# Side-chain replacements in a minibinder against a GLPGLI family protein

The surface this binder covers on a Chryseobacterium GLPGLI family protein is built mostly from helices and loops, and it mixes hydrophobic side chains, acidic groups and exposed backbone. The binder is a helical miniprotein of 79 residues.

Target sequence: MKNNILLFCFTVFFSFSCHSQIHRFYYELTYKPSTRNKEMKKDLFYLDTLENKSVFIRKEKKEEDSLLAVNINFNSTFSSFGTMNFKVVKDLQSKSIILKDDLLAGVLSYKESIHLQWKLSQEKKALDNIKVQKAEADYGGRHWIAWFAADIPVFDGPYVFMGLPGLIVEIEDSANEYHWRLIGNKKISQSELQTETVMEGEGLVSKEAYIKNKVNFTKDPLPILMQAMSGVTKDTKAMNNMRQQAEALKKYYQDNDNSIER

Starting binder sequence: MSVSELWRKLKLTVMMLVKEYGLEGSKEIVKMYKKAAKEMTKENLRKALEKMIKYVEERPNKFSKSFLNMFKNVLKMAE

Backbone model:
């Protein structure tokens, strides 16, 4: 019995060194959804790292059957389809990302080469007994202040942020509108890192086209929703329901207008 | 019709259903959608629609024929 099990392990790798392990870092986001309202909201993100690759995704979008996630975010943005339904896939070696955004009207994605001009300072402190050093960069129309741990040789962080000589433990914009804080980590198996939905060959556009399409939809959802629902129904009450949905979405986006990038 | 367009039609139909019946009244349909949307293939779309159609057909006092017809129309487009 044991010898046959070792034969299987031998075909895979050298016994106990064969396990691929993904490091999952948990980041809490505290953010201001509206430019006009002082209300702050919180959310939880995973940064799943393996070698020179990582995925940054909201926990609620990754989980399928969480009743808590469905309850809170579904009503405001129709479930996990809310404003924080992007996924950032990183290649740390090439310093590039693919951002995939699950918009109501469809999935759009773009590829971007990340050229952060980090300005390191000598300022240091401890965050939860982790020694960190300050760095600053401009990105997406915001000034970002990061605190990275050189003792954690994972050159990664929340959202698009990467390339500091240690893991980003905390990052916040200078207006205090978006704040990620590392709150934990865990090792997980590769089988727990499931791929999200993939629309091969679709949704990949330039970043400029992504921004245009998102702005157009958020300002005036109805024509796009009507086109998307072509052929599904001709019922007058269903069409009125769609018009009411479009008005609710328009109001939602007006009230949730403080984008991470400007 | 592309697979992306079919998934969009299903997503929007489910959102309209949630607007009509609320989150609690729609939770099983939403659960079916989320499970299938882990991988947005044509096969997973068809399987999800078949489950949604059956679920709605079994509950004619709860769900309108309009939503049943919407799900059936999307399934027909996916053939």
């Amino acid at each position: 019995m044991k010898n046959n099990i070792l034969l299987f392990c031998f075909t895979v790798f050298f016994s106990f060194s064969c396990h691929s392990q993904i490091h999952r870092f948990y980041y809490e986001l505290t953010y201001k959804p509206s430019t006009r309202n002082k209300e702050m909201k919180k959310d939880l993100f995973y940064l799943d790292t393996l070698e020179n690759k990582s995925v940054f995704i909201r926990k609620e979008k990754k989980e399928e059957d969480s009743l808590l996630a469905v309850n809170i975010n579904f009503n405001s943005t129709f479930s996990s389809f809310g404003t924080m339904n992007f996924k950032v896939v990183k290649d740390l070696q090439s310093k590039s990302i693919i951002l995939k955004d699950d918009l109501l009207a469809g999935v759009l994605s773009y590829k971007e080469s990340i050229h952060l001009q980090w300005k390191l300072s000598q300022e240091k402190k401890a965050l939860d007994n982790i020694k960190v050093q300050k760095a600053e960069a401009d990105y997406g129309g915001r000034h970002w202040i990061a605190w990275f741990a050189a003792d954690i040789p994972v050159f990664d962080g929340p959202y698009v942020f990467m390339g500091l000589p240690g893991l980003i433990v905390e990052i916040e914009d200078s207006a205090n509108e978006y704040h990620w804080r590392l709150i934990g980590n865990k090792k997980i198996s590769q089988s727990e890192l499931q791929t999200e939905t993939v629309m091969e060959g679709e949704g990949l556009v330039s970043k400029e086209a992504y921004i245009k399409n998102k702005v157009n939809f958020t300002k005036d959802p109805l024509p796009i929703l009507m086109q998307a629902m072509s052929g599904v129904t001709k019922d007058t009450k269903a069409m009125n329901n769609m018009r009411q949905q479009a008005e609710a979405l328009k109001k939602y986006y007006q009230d949730n207008d403080n984008s991470i990038e400007r | 019709m592309s697979v992306s367009e079919l998934w969009r039609k299903l997503k929007l139909t489910v959102m309209m259903l949630v607007k009509e019946y609320g989150l609690e009244g729609s939770k099983e349909i939403v659960k079916m959608y989320k499970k299938a949307a882990k991988e947005m293939t044509k096969e997973n779309l068809r399987k999800a629609l078949e489950k949604m159609i059956k679920y709605v057909e079994e509950r004619p006092n709860k769900f309108s024929k309009s939503f049943l017809n919407m799900f059936k129309n999307v399934l027909k487009m996916a053939e």

All structures and outcomes here are computed, and none is measured in an experiment. Each step is made from, and compared with, the best design so far.

## Step 1: K9W

Binder Lys9, in helix 1, hydrogen-bonds to the backbone of target Ala228 and Ser230 and rests against Val232. Does K9W leave binding better or worse?

Prediction: Far worse, so Lys9 stays. The variant cannot be placed reliably on the target. The bulky indole may not fit where the flexible lysine lies.

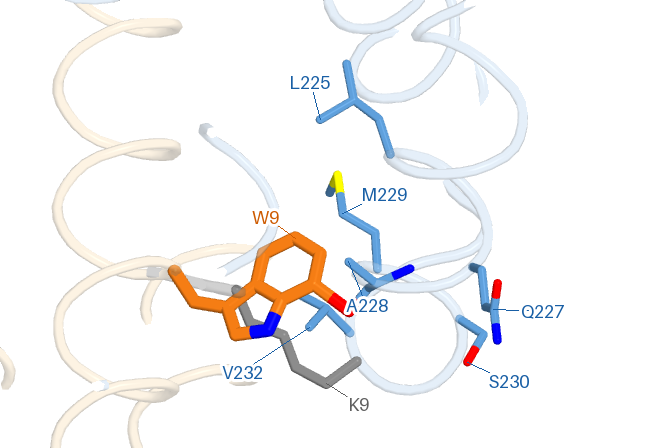
K9W near target Ala228, Ser230 and Val232, with the old side chain gray, the new one orange and target residues blue. These views use one predicted model apiece and draw its polar contacts as dashes; the text follows the consensus of the predictions, so the two can differ.

## Step 2: M16G + K34N + K38G

Binder Met16, in helix 1, contacts target Ala238 and Asn241. In helix 2, Lys34 meets target Glu64, and Lys38 grazes target residues 195–197. Do these replacements make the association less stable?

Prediction: Yes, much less stable, and they are dropped. No dependable binding arrangement emerges. Glycine removes side-chain packing and tends to loosen helices, a plausible cause, though no single replacement can be blamed.

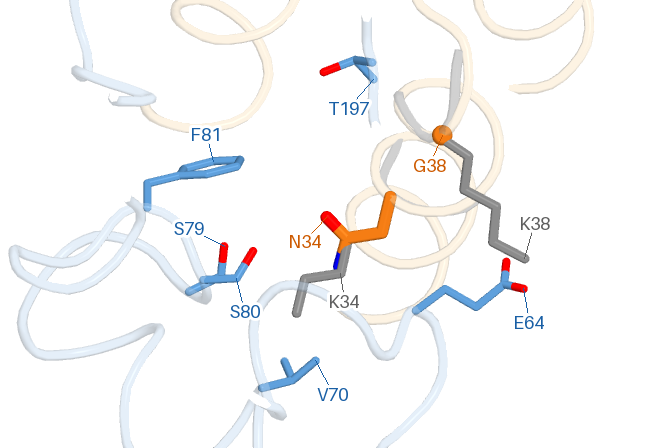
K34N and K38G, laid onto the earlier design's pose, with target Glu64, Phe81 and Thr197.

## Step 3: E5K

Binder Glu5, in helix 1, makes no lasting contact with the target. Is reversing its charge with E5K an upgrade?

Prediction: Yes, an upgrade, and it is carried forward. Lys5 has no regular partner either. Elsewhere, binder Ser66 gains a hydrogen bond to target Asp235, while helix 1 loses some packing. The contacts do not explain the gain, though a positive charge may suit the acidic surface nearby.

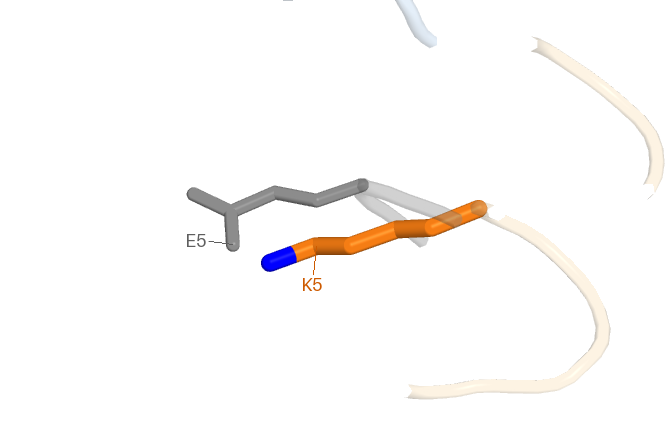
E5K, with no target residue close enough to be drawn.

## Step 4: R8H + M16S + F67Y

Binder Arg8, in helix 1, hydrogen-bonds to the backbone of target Leu104 and lies against Ala105 and Gly106. Binder Met16 contacts target Ala238, Asn241 and Met242, while Phe67, in helix 4, has no steady partner. Briefly, what happens to binding?

Prediction: It is greatly impaired, and the set is discarded. The binder's placement becomes uncertain. Histidine probably lacks arginine's reach and serine lacks methionine's hydrophobic bulk, but the three effects cannot be separated.

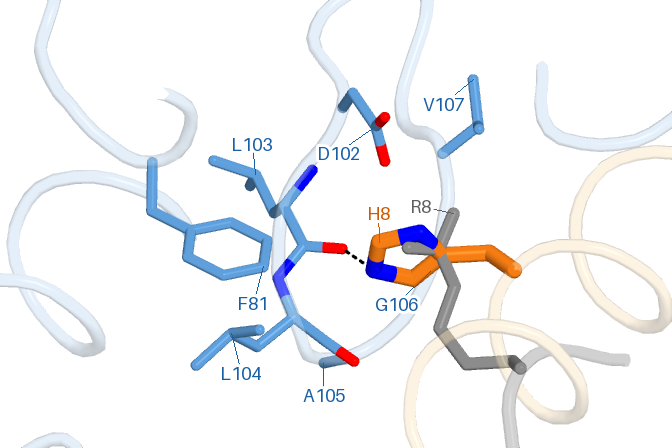
R8H beside target Asp102, Leu104, Ala105 and Gly106.

## Step 5: K19E + A37S + K38L

Binder Lys19, in helix 1, leans on target Gln245. In helix 2, Ala37 has no consistent contact and Lys38 touches target Leu67. Do these replacements affect binding?

Prediction: They seem to, as binding improves, and all three are carried forward. The binder shifts. Its Glu19 keeps the Gln245 contact and hydrogen-bonds to target Thr77 and the Phe78 backbone. Binder Leu38 contacts target Leu67 and Thr197, and Ser37 brushes target Thr197 and Val198. Either the new bonds or the leucine packing could contribute.

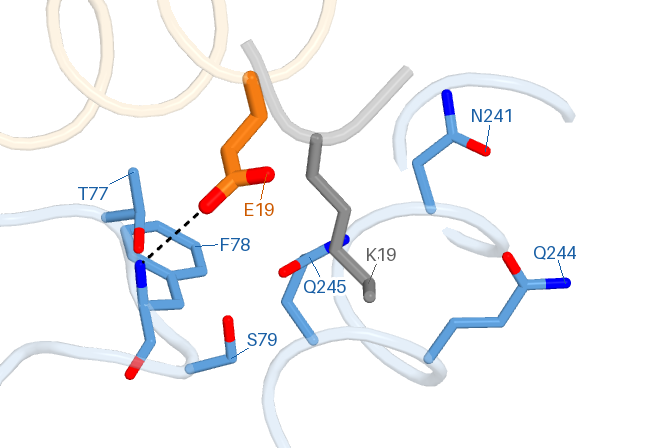
K19E with target Thr77, Phe78 and Gln245.

## Step 6: M40P

Binder Met40, in a loop, rests on target Glu200. Is M40P a good or a bad idea for binding?

Prediction: Neither, really. Binding holds steady and Met40 stays. Proline gives up the contact, while binder Val18 and Lys34 pick up target Ser76 and Phe74, respectively. The loop contact appears dispensable.

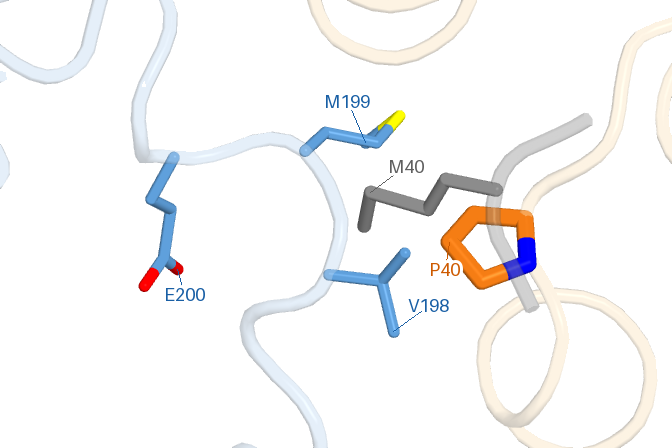
M40P next to target Val198, Met199 and Glu200.

## Step 7: K11R + M15R + L38M

In helix 1, binder Lys11 forms a salt bridge with target Asp102, close to the like-charged Lys61. Binder Met15 nestles among target Phe74, Ser76, Thr77, Phe78 and Leu104, and binder Leu38 meets target Leu67 and Thr197. Is binding better or worse with these replacements?

Prediction: Far worse, and none is kept. In a shifted complex, Arg11 retains the salt bridge, Arg15 contacts only target Phe81 and Leu104, and Met38 skims target Gln194. Placing a charge in Met15's largely hydrophobic site is a likely cost, though it is not tested alone.

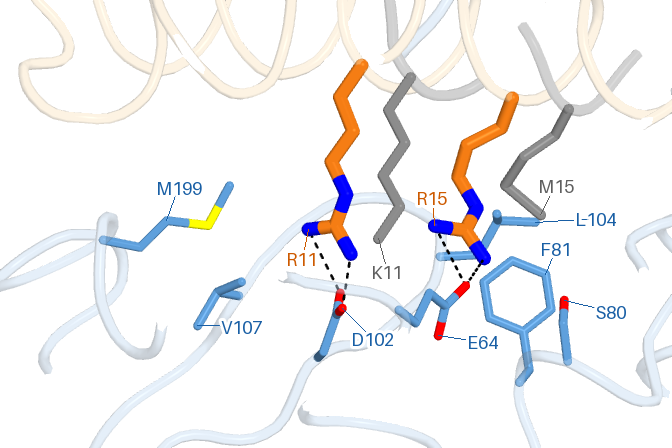
M15R and K11R with target Phe81, Asp102 and Leu104.

## Step 8: K5R + M15E + K27R

Binder Met15 fills the site around target Phe78 and Leu104. Binder Lys5 just reaches target Glu202, and Lys27, in helix 2, grazes target Ile72. Does this set make the association less stable?

Prediction: Yes, less stable, so it is set aside. Glu15 only brushes target Phe81, and neither arginine makes a firm contact. Both charges at position 15 now accompany losses, suggesting that the site prefers a nonpolar side chain.

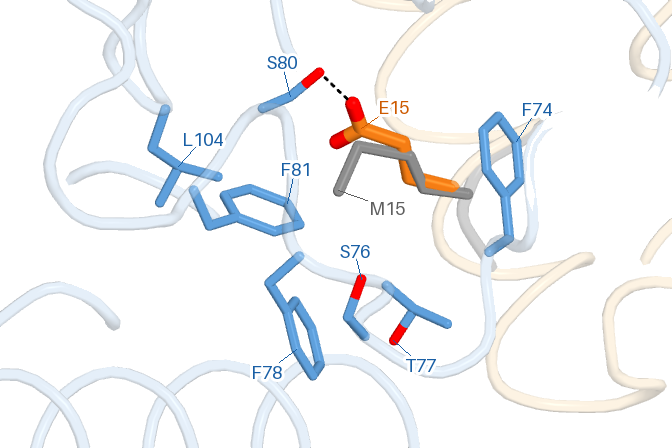
M15E with target Phe74, Phe78, Phe81 and Leu104.

## Step 9: L12A

Binder Leu12, in helix 1, sits against target Phe78, Leu104 and Met229. Is L12A an upgrade?

Prediction: No, a large downgrade, and Leu12 stays. Alanine reaches only target Met229. The binder shifts, and its Arg8 loses the salt bridge to target Asp102 and the hydrogen bond to the Leu104 backbone. Leucine probably fills a hydrophobic hollow and so holds the helix in position.

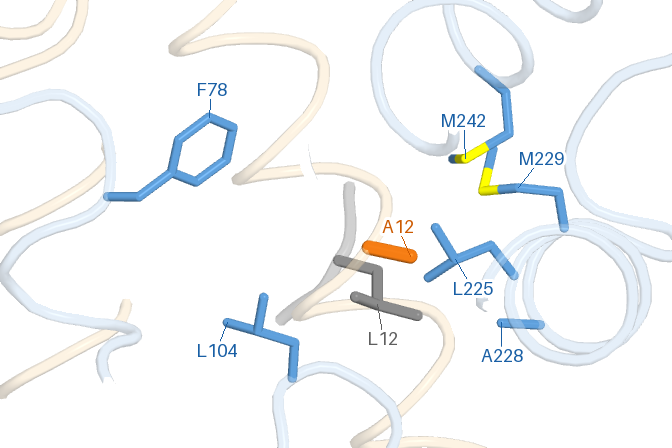
L12A among target Phe78, Leu104 and Met229.

## Step 10: K31S

Binder Lys31, in helix 2, lies against target Ile72. Briefly, what does K31S do to binding?

Prediction: No appreciable effect, and Lys31 is retained. The shorter serine loses the contact, which suggests that it contributes little.

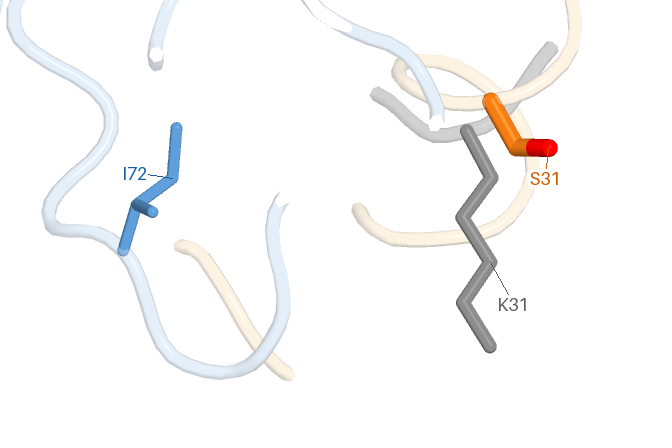
K31S near target Ile72.

## Step 11: K9I + K11R + L38P

Binder Lys9 bonds to the target backbone at Ala228 and Ser230, Lys11 pairs with target Asp102, and Leu38 contacts target Leu67 and Thr197. Does replacing all three affect binding?

Prediction: It does not appear to, and the best design so far is unchanged. Ile9 and Pro38 touch the target only lightly. Arg11 forms salt bridges with target Asp65 and Asp102, contacts Phe81 and bonds to the Leu104 backbone, which may offset the losses. Since Lys9's bonds can be spared here, tryptophan's size may be the larger problem in step 1.

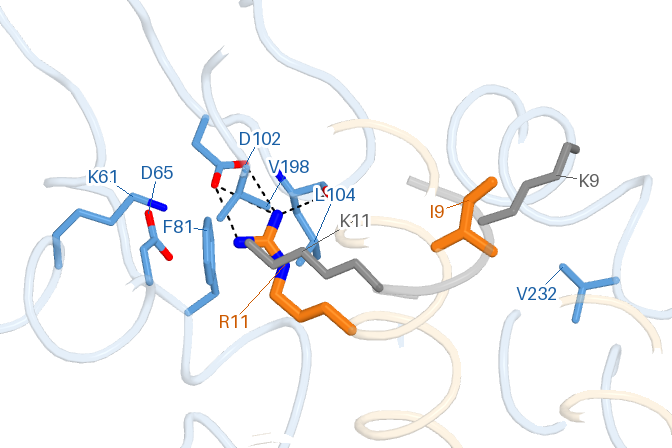
K11R and K9I with target Asp65, Phe81, Asp102 and Val232.

## Step 12: K34L

Binder Lys34 makes glancing contacts with target Glu64, Ser66, Leu67, Ala69 and Ile72. Is K34L a good or a bad idea for binding?

Prediction: A bad idea, as modelled binding drops, so Lys34 stays. Leucine settles against target Ala69 and Phe74, but binder Ser2 and Ser4 lose their hydrogen bonds to target Glu202. Those bonds also vanish in step 6 without a penalty, so the contacts leave this result unexplained.

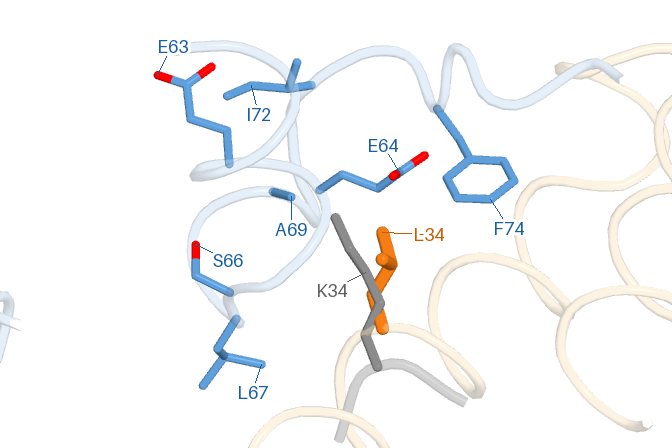
K34L with target Glu64, Ala69 and Phe74.

## Step 13: K34Y

The same binder lysine, loosely touching the target between Glu64 and Ile72, now becomes aromatic. Does K34Y leave binding better or worse?

Prediction: Neither, as binding looks about equal, and tyrosine is not adopted. It only grazes target Lys62, while binder Leu23 and Met70 gain contacts with target Val70 and Ala238, respectively. A positive charge seems unnecessary at this position.

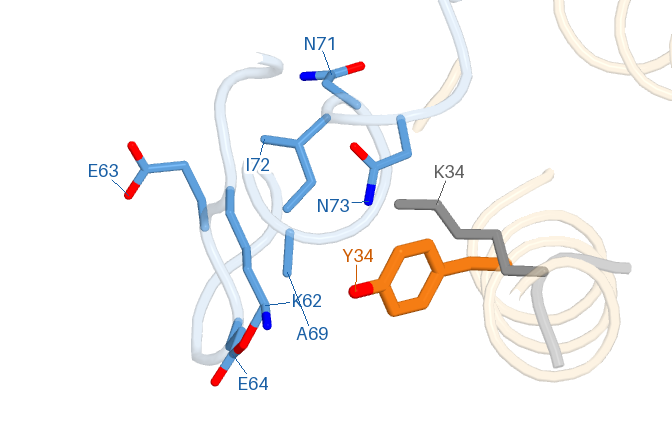
K34Y with target Lys62, Glu64 and Ile72.

## Step 14: E19K + Y21N + K34A

Binder Glu19 hydrogen-bonds to target Thr77 and the Phe78 backbone and touches Gln245. Binder Tyr21, in helix 1, has no lasting contact, and Lys34 has only its glancing ones. Do these replacements make the association less stable?

Prediction: No, it becomes more stable, and all three are kept. Lys19 retains only target Gln245, Asn21 has no regular partner, and Ala34 skims target Asp65, Leu68 and Ala69. Binder Leu12, Met16 and Val18 gain contacts with target Leu225, Asn241 and Ser76, respectively, so helix 1 may sit more snugly. Position 19 changes in opposite directions in two improved variants, so neither charge can take the credit.

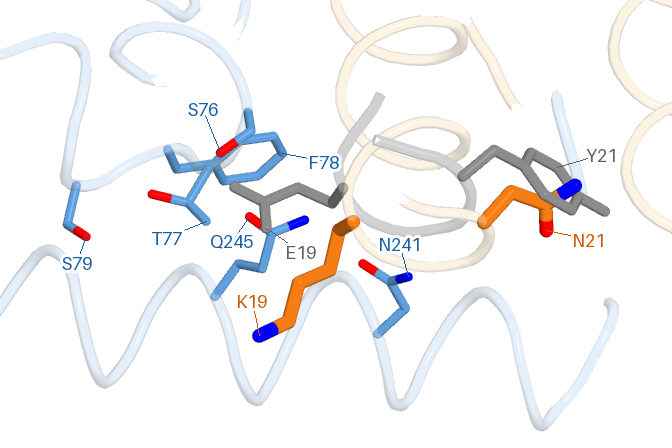
E19K and Y21N with target Thr77, Phe78 and Gln245.

## The resulting design: E5K + Y21N + K34A + A37S + K38L

Step 14 gives the best design overall, predicted to bind far better than the start and to form a well-defined interface.

Final binder sequence: MSVSKLWRKLKLTVMMLVKENGLEGSKEIVKMYAKASLEMTKENLRKALEKMIKYVEERPNKFSKSFLNMFKNVLKMAE

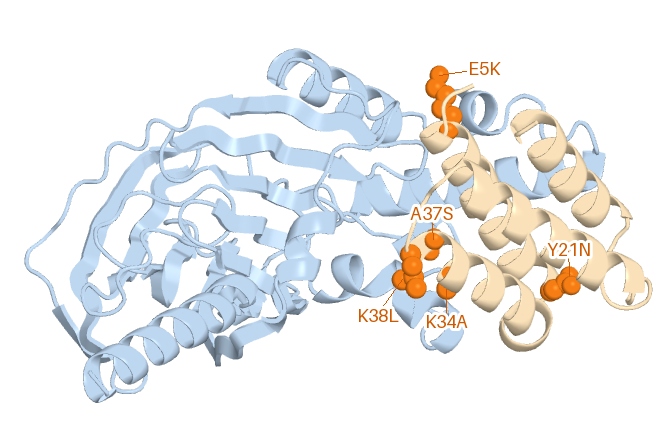
The whole final complex, with the target pale blue, the binder pale orange and side chains that differ from the start as orange spheres.

## What this target wants from a binder

The predictions favor a hydrophobic face on helix 1. Binder Leu12 and Met15 cover target Phe78 and Leu104, and Met16 extends the patch to target Ala238 and Met242. The evidence is clearest for Leu12, the only one of the three replaced alone.

Long, positive side chains suit the border of that face. Binder Arg8 and Lys11 pair with target Asp102, Lys9 bonds to the target backbone, and lysine is favored over glutamate at position 5. In helix 4, binder Met70, Asn73, Val74 and Met77 surround target Val232, although no step tests them.

Binder positions 31 and 40 tolerate losing their contacts. Position 34 accepts tyrosine, and alanine in combination, but leucine is disfavored. Above all, the predictions argue against shrinking Leu12 or putting tryptophan at position 9. Less directly, they disfavor a charge at position 15 and a very small residue at position 16.